# Nanobody substitutions at the surface of a DUF4440 protein

The nanobody covered a largely hydrophobic surface, formed by helices, strands and loops, on a DUF4440 domain-containing protein from the Rhodococcus erythropolis group. All structures and binding effects described here were computed, not measured.

Target sequence: MTHARTPADLHRLFGGALERRDLEALISLFDDEAVLDMGGELVSGQDNLRDALSAYLALDLTMEISTRSVHESGGIALLAAEWKSAPRTNPSLISEGVSVEVARRQPDGRWLFLVDVPSFGAN

Starting nanobody, numbered sequentially rather than by an antibody scheme: QVQLVESGGGLVQAGGSLRLSCAASGFTVGIPAMYWYRQAPGKEREWVAAIASFFNITEYADSVKGRFTISRDNAKNTVYLQMNSLKPEDTAVYYCYVKRRGNYWGQGTQVTVSA

Computed backbone of the complex, before any changes:
């Protein structure tokens, strides 16, 4: 089962796909219209998303993601998560931050990321 | 057409600082991971630093941690490497690199650190 049935499933599925280094599973969690804040630049499009996620996977980092909050109304959800990341070869070099996302429920009941700010408040 | 052009190298005394620039064209530096590598005479090219925008993460080789900082300026489509506390063993040609449907290298900029 690879579909988000609740908004919070998105964080769990994203974390799992990162652990497996499964680029297609990661991409599948995003709405075709998704907009991402890429370190202060807003980007969209599946090619750009693929480039960004592929680049992240190439760094071979661990990632822990913990859902901080979910606020849902009318098929739209606002999510926040705390995350920690470290190189697999040196787990003491921890990077951490907060992500904020908007998710939208699809006609088939799946939830997808529509707006993603993976490092909220960072710049 | 992807192009990378490094600049800012030069001769500096041990303990000094330099800032390298990598001007990019044909793609936006804020999307793919950008890398600095270096190659000393007679040695293989080695990784120095990386910046990835998705989680806004930077990583460094152990030999340069705490001394070097990678950053980017999206408005100028440029990536930087600030090099502080330089040592003679940092002497090398420094290369900017991106992997985006291919492997693209700049032509390099020489950094020479005198004792």

Initially, the binder's CDR2 set Phe54, Phe55 and Ile57 against aromatic and aliphatic target side chains, while Arg100 in CDR3 formed a salt bridge with target Asp51. Each trial modified the baseline, meaning the best design so far.

## Trial 1: tryptophan in place of Glu59

Binder Glu59, in CDR2, lay against target Leu61 and Pro87. The tryptophan form was predicted to perform worse than the baseline. It could not be placed reliably, so contacts offered no explanation, although the indole may have been too bulky.

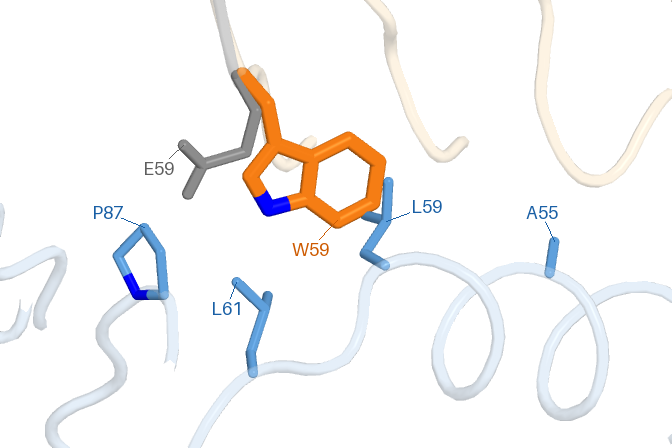
Tryptophan (orange) in place of Glu59 (gray), overlaid on the earlier pose, with target Leu61 and Pro87 (blue). Here and below, any dashes link polar atoms that lie close in one sampled model; a bond that most other predictions lack is treated as absent in the text.

## Trial 2: lysine in place of Tyr35, valine in place of Phe55

Binder Tyr35 grazed target Ala55, Ala58 and Leu59, while binder Phe55 nestled among target Phe14, Tyr56, Met63, Trp83 and Pro118. The computed call was strongly unfavorable. No dependable pose emerged. Losing an enclosed ring or adding charge beside nonpolar residues could each have been responsible.

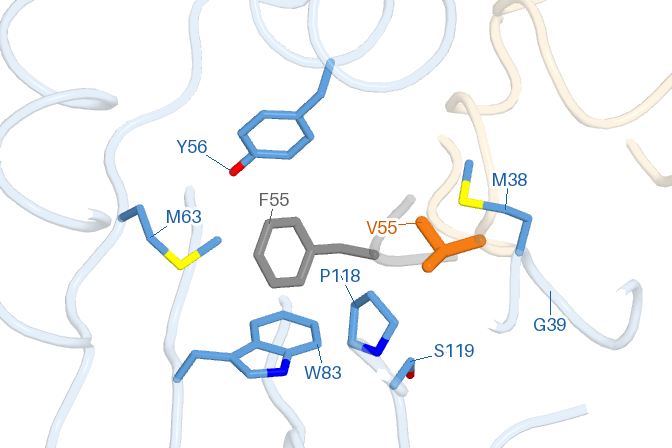
Valine in place of Phe55, overlaid on the earlier pose, with target Tyr56, Met63 and Trp83.

## Trial 3: leucine in place of Ile31

Ile31, in CDR1, touched target Val43 and Asn48. With leucine there, the binder was predicted to underperform the baseline. Its position on the target was uncertain, leaving the cost of this change in branching unexplained.

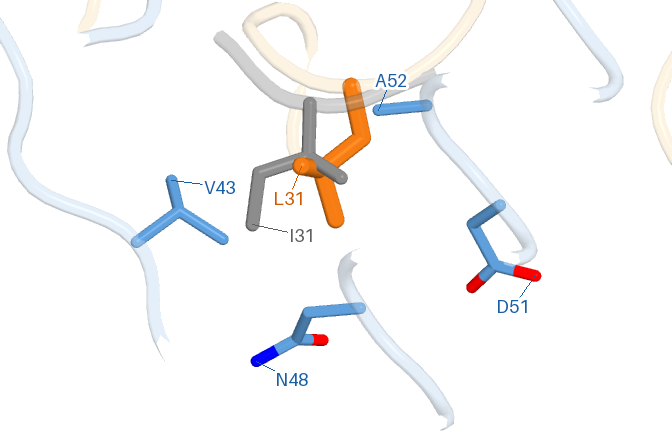
Leucine in place of Ile31, with target Val43 and Asn48.

## Trial 4: isoleucine in place of Phe54

Binder Phe54 occupied a pocket lined by target Phe14, Leu36, Met38, Ala52, Leu53 and Pro118. As modeled, isoleucine appeared to impair binding. No reliable pose resulted, but a shorter, branched side chain probably could not fill the ring's space.

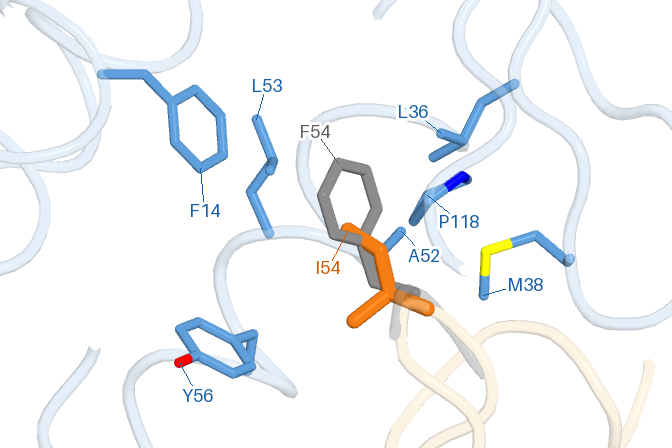
Isoleucine in place of Phe54, with target Phe14, Leu36 and Leu53.

## Trial 5: tryptophan in place of Ala33

Ala33, in CDR1, rested on Ala55 in a target helix. The tryptophan form performed far worse than the baseline in the prediction. The complex was poorly defined, but the close approach of two alanines plausibly left no room for an indole.

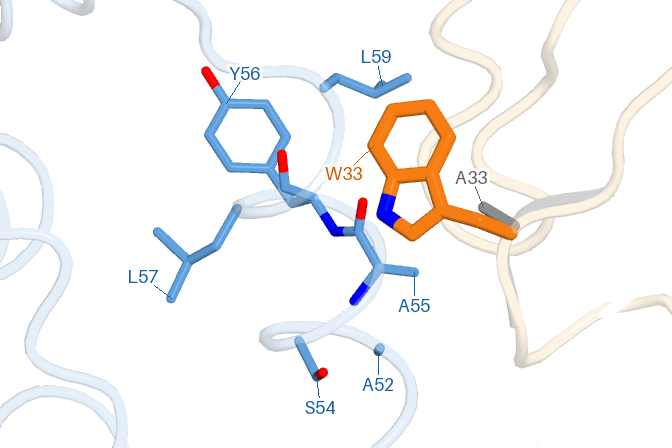
Tryptophan in place of Ala33, overlaid on the earlier pose, with target Ala55 and Tyr56.

## Trial 6: phenylalanine in place of Tyr35

Tyr35, in CDR1, lightly touched target Ala55, Ala58 and Leu59. The predicted effect of removing its hydroxyl was neutral, and the baseline stayed. The new ring leaned on target Leu59, while other contacts were both gained and lost. The hydroxyl seemed dispensable.

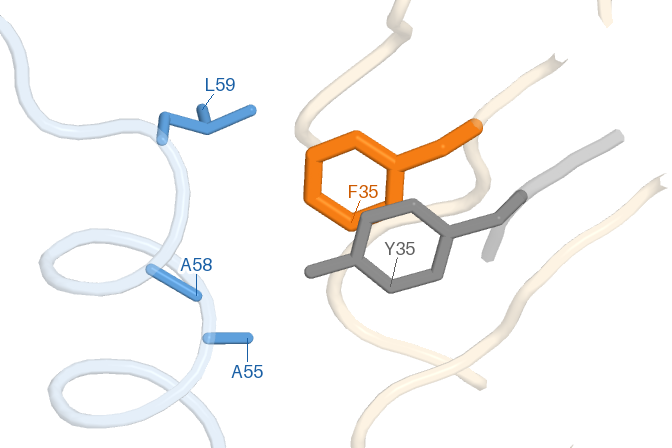
Phenylalanine in place of Tyr35, with target Ala55, Ala58 and Leu59.

## Trial 7: alanine in place of Val29

Val29, in CDR1, had no lasting contact with the target. With alanine, the binder was predicted to outperform the baseline, and the substitution was kept. Ala29 only brushed target Glu41 and Asn48, and binder Glu59 left target Leu61. These contacts did not explain the gain; perhaps the loop settled more easily.

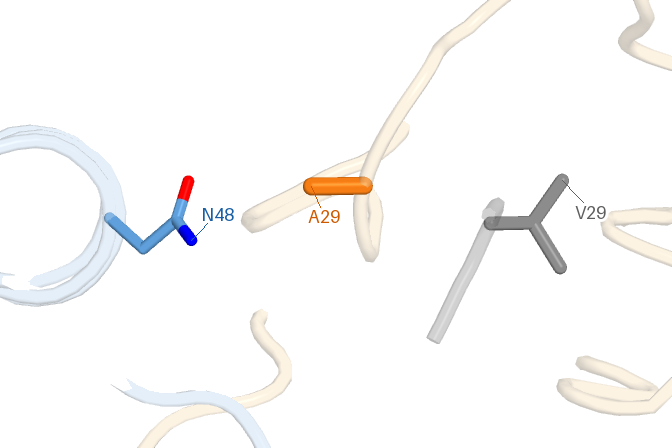
Alanine in place of Val29, with the old binder overlaid on the new pose, near target Asn48.

## Trial 8: tyrosine in place of Ala29, threonine in place of Ile31

Binder Ala29 skimmed target Glu41 and Asn48, and binder Ile31 now only grazed target Met38. In the model, the pair appeared to impair binding. Tyr29 lay against target Val43 and Asn48, while Thr31 still grazed target Met38. Added contact brought no net benefit, and neither substitution could be blamed alone.

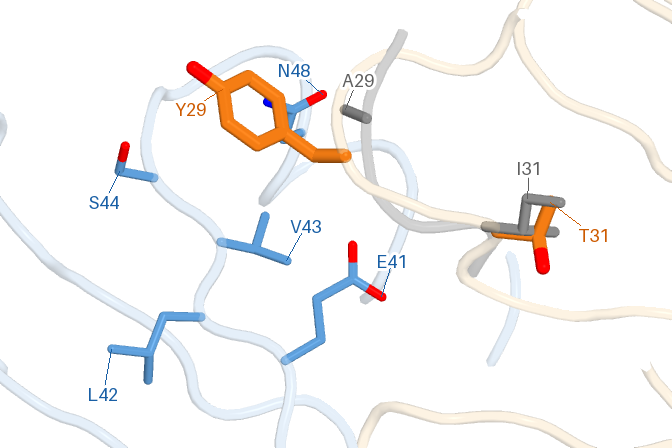
Tyrosine in place of Ala29 and threonine in place of Ile31, with target Val43 and Asn48.

## Trial 9: glycine in place of Asn56

Asn56, in CDR2, made marginal contact with target Ser119. The glycine form was predicted to bind worse than the baseline. Gly56 held no persistent contact, and its flexibility may have loosened the loop carrying the two phenylalanines.

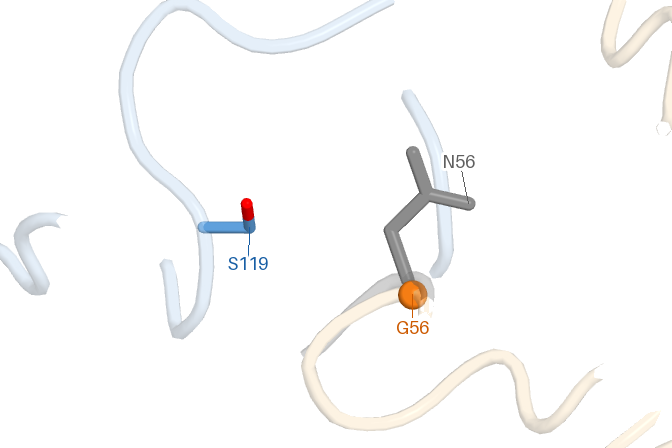
Glycine in place of Asn56, with target Ser119.

## Trial 10: valine in place of Ile57

Binder Ile57 sat against target Tyr56, Leu61 and Trp83. The computed call on valine was favorable, and it entered the baseline. Val57 kept the same partners with one carbon fewer, suggesting that a smaller branched side chain fitted this hydrophobic patch more comfortably.

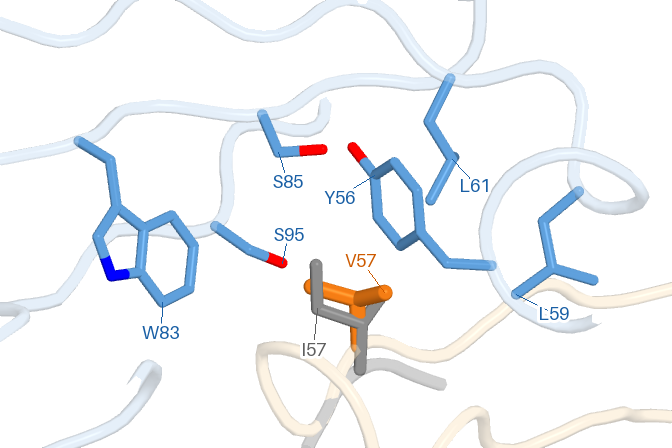
Valine in place of Ile57, with target Tyr56, Leu61 and Trp83.

## Trial 11: tyrosine in place of Phe54, asparagine in place of Glu59

Binder Phe54 contacted target Phe14, Leu36, Leu53 and Pro118, while binder Glu59 just reached target Leu59 and Asp60. With both substitutions, the binder outperformed the baseline in the prediction, and both were carried forward.

Tyr54 kept the ring's partners, added target Tyr56 and hydrogen-bonded to target Asp116. Asn59 met target Pro87, and binder Ala50 and Tyr60 gained target Leu59 and Leu93, respectively. Satisfying a carboxylate in the pocket may have helped, as may removing charge near target Asp60, but the effects were not separated.

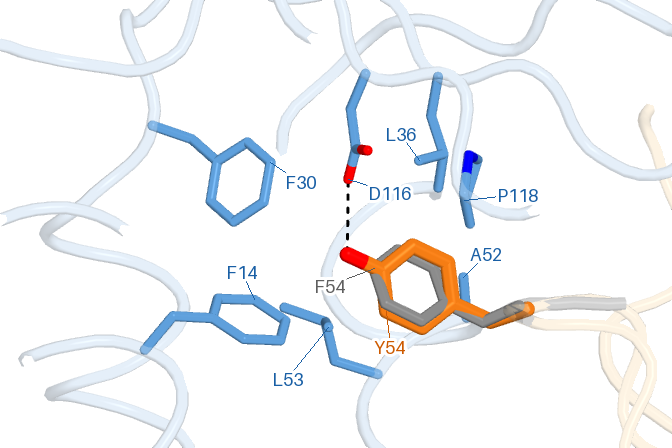
Tyrosine in place of Phe54, with target Phe14, Leu36 and Asp116.

## Trial 12: valine in place of Tyr54

Binder Tyr54 reached through the hydrophobic pocket to target Asp116. Modeled with valine, binding appeared weaker. Val54 touched only target Ala52 and Pro118, and the hydrogen bond was gone. Like isoleucine earlier, it was probably too short.

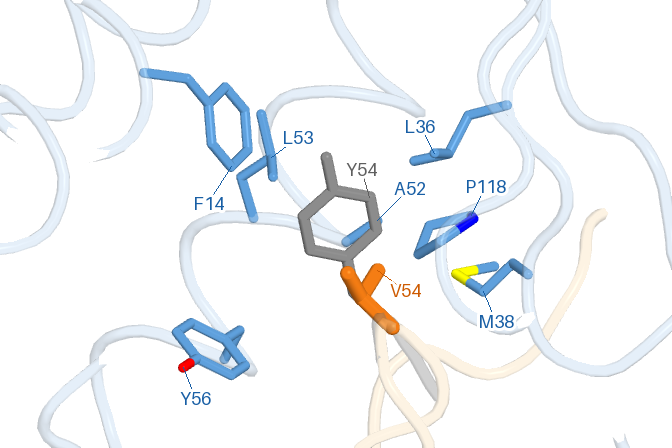
Valine in place of Tyr54, with target Phe14, Ala52 and Pro118.

## Trial 13: asparagine in place of Pro32, glycine in place of Phe55

Binder Pro32 rested on target Asp51. Binder Phe55 filled the cluster around target Trp83, its backbone hydrogen-bonding to target Ser119. This form was predicted to perform far worse than the baseline. It yielded no trustworthy pose; losing proline's rigidity, the aromatic ring or both may have been the cause.

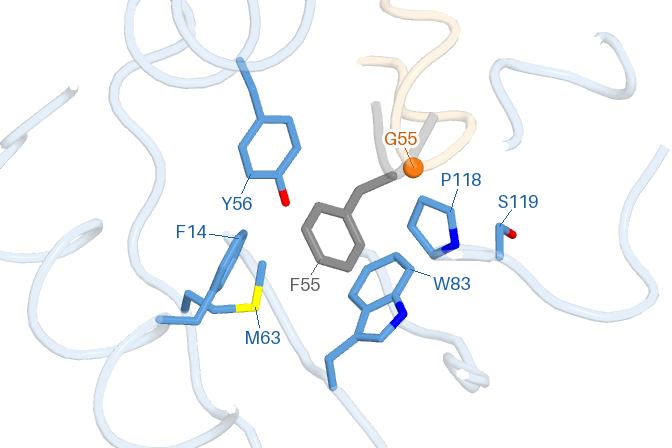
Glycine in place of Phe55, with target Tyr56, Trp83 and Ser119.

## Trial 14: leucine in place of Phe55

The ring of binder Phe55 touched target Phe14, Tyr56, Met63, Trp83 and Pro118. The predicted call on leucine was unfavorable. Leu55 lost target Phe14, Met63 and the backbone bond to Ser119. New hydrogen bonds elsewhere, to target Thr89 and Asn90, apparently could not offset the poorer filling.

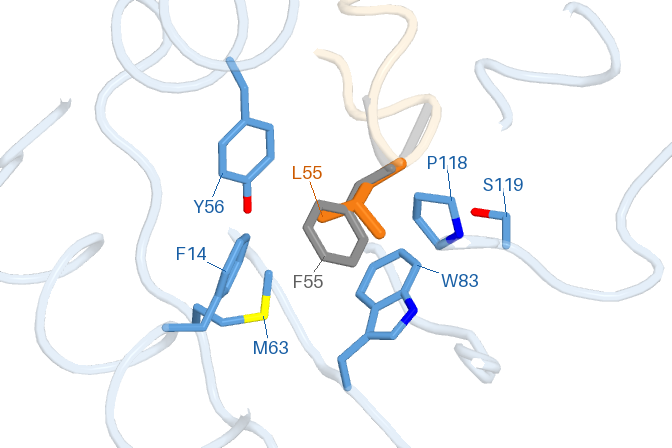
Leucine in place of Phe55, with target Phe14, Met63 and Trp83.

## Trial 15: aspartate in place of Asn59

Binder Asn59 lay against target Pro87. With aspartate, the binder matched the baseline in predicted binding, and asparagine stayed. Asp59 kept that contact and hydrogen-bonded to target Asn90, while binder Ala50 lost target Leu59. A short polar residue seemed acceptable here with or without negative charge.

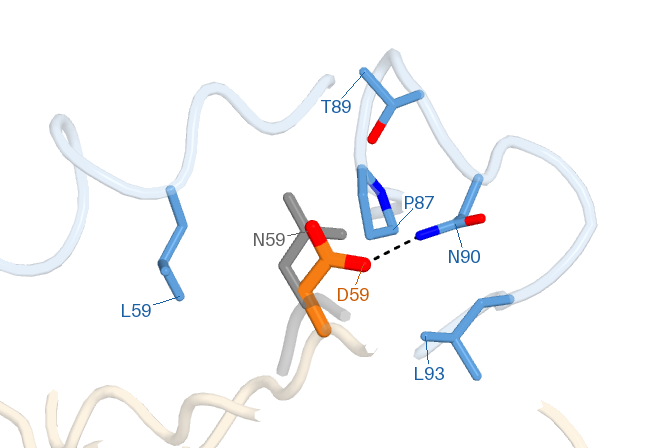
Aspartate in place of Asn59, with target Pro87 and Asn90.

## Trial 16: alanine in place of Pro32

Pro32, in CDR1, pressed against target Asp51. As modeled, alanine appeared to impair binding severely. Ala32 merely brushed target Ala55, and contacts shifted as far away as binder Tyr60. Proline's constrained backbone probably held the loop in a shape suited to the target helix.

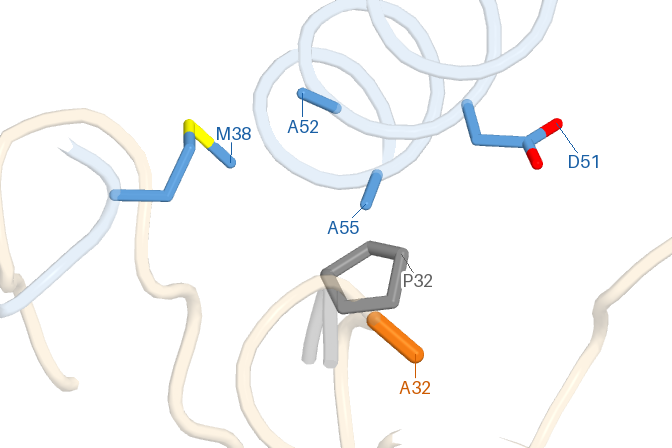
Alanine in place of Pro32, with target Asp51 and Ala55.

## Trial 17: methionine in place of Ala50

Ala50, in CDR2, touched target Leu59. The methionine form was predicted to perform far worse than the baseline. Met50 found no stable partner, and binder Gly30, Pro32 and Ala52 lost target Glu41, Asp51 and Leu59, respectively. Other contacts formed, suggesting that the longer side chain shifted the binder.

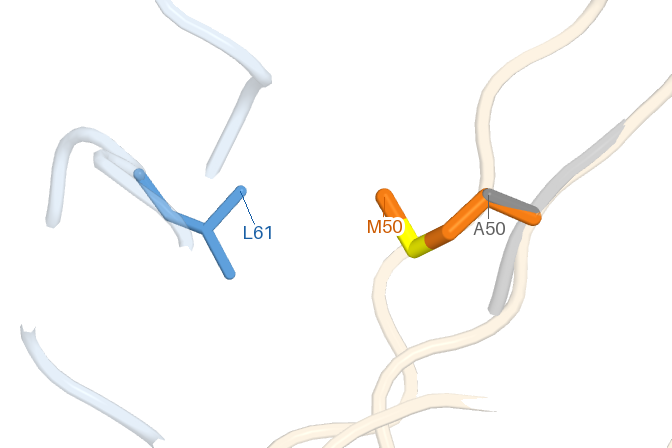
Methionine in place of Ala50, with the old binder overlaid on the new pose, near target Leu61.

## Trial 18: glycine in place of Tyr54, tyrosine in place of Phe55

Both binder rings touched target Phe14, Tyr56 and Pro118, and Tyr54 also bonded to target Asp116. The computed call was strongly unfavorable. Gly54 made only a backbone hydrogen bond to target Ser119, whereas Tyr55 retained phenylalanine's packing partners. The emptied pocket seemed the likelier cause, though a cost from the added hydroxyl could not be excluded.

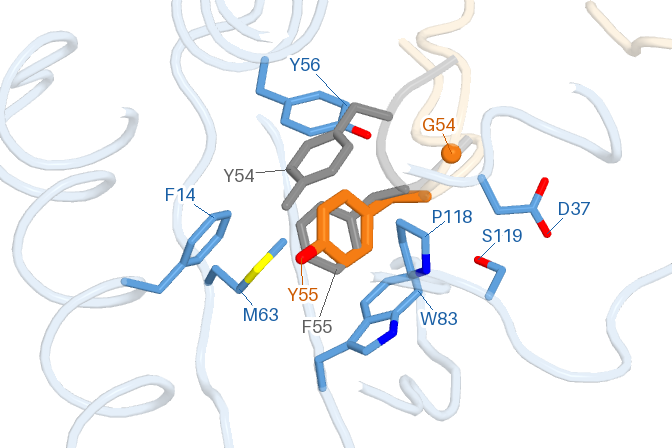
Glycine in place of Tyr54 and tyrosine in place of Phe55, with target Phe14, Trp83 and Ser119.

## Trial 19: tyrosine in place of Ala50, tryptophan in place of Ala52

Both CDR2 alanines sat against target Leu59. With the aromatic pair, the binder was predicted to underperform the baseline by a wide margin. Both rings touched target Leu59, and Trp52 reached target Tyr56, which lost contact with binder Tyr54 and Val57. Their combined bulk may have disrupted the existing packing.

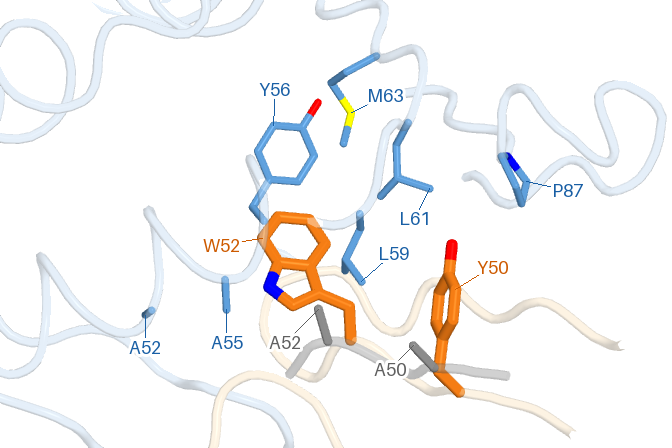
Tyrosine in place of Ala50 and tryptophan in place of Ala52, with target Tyr56 and Leu59.

## The final design and what the target favored

The best design came from trial 11 and carried Ala29, Tyr54, Val57 and Asn59. It was predicted to bind far better than the starting nanobody, with a confidently modeled interface.

Final sequence: QVQLVESGGGLVQAGGSLRLSCAASGFTAGIPAMYWYRQAPGKEREWVAAIASYFNVTNYADSVKGRFTISRDNAKNTVYLQMNSLKPEDTAVYYCYVKRRGNYWGQGTQVTVSA

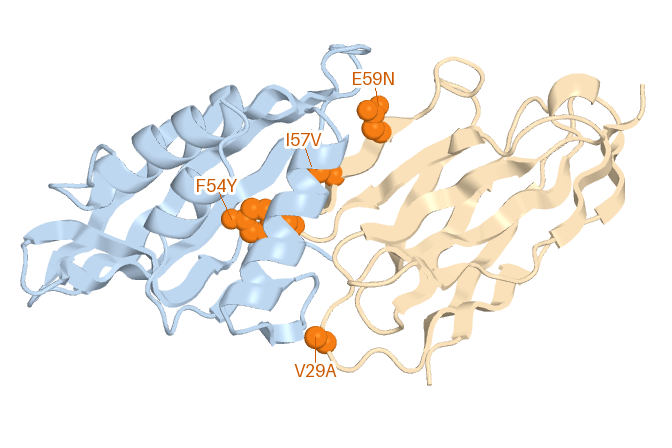
The final complex, with the target pale blue, the binder pale orange and the substituted side chains as orange spheres.

The predictions favored an interface built on two CDR2 aromatic rings: tyrosine at binder position 54, reaching target Asp116, and phenylalanine at 55, among target Phe14, Met63 and Trp83. Nearby on the binder, they preferred valine at 57 and accepted asparagine or aspartate at 59. In CDR1 they favored alanine at 29 and proline at 32. Binder Arg100 and Arg101 paired with target Asp51 and hydrogen-bonded to target Asn48, although neither arginine was varied.

The predictions disfavored aliphatic replacements for either ring, glycine at binder position 56, and bulk in place of the binder's alanines at 33 and 50, and possibly 52, which changed only alongside 50. Overall, they favored large rings inside the target's pocket and small side chains against the helix beside it.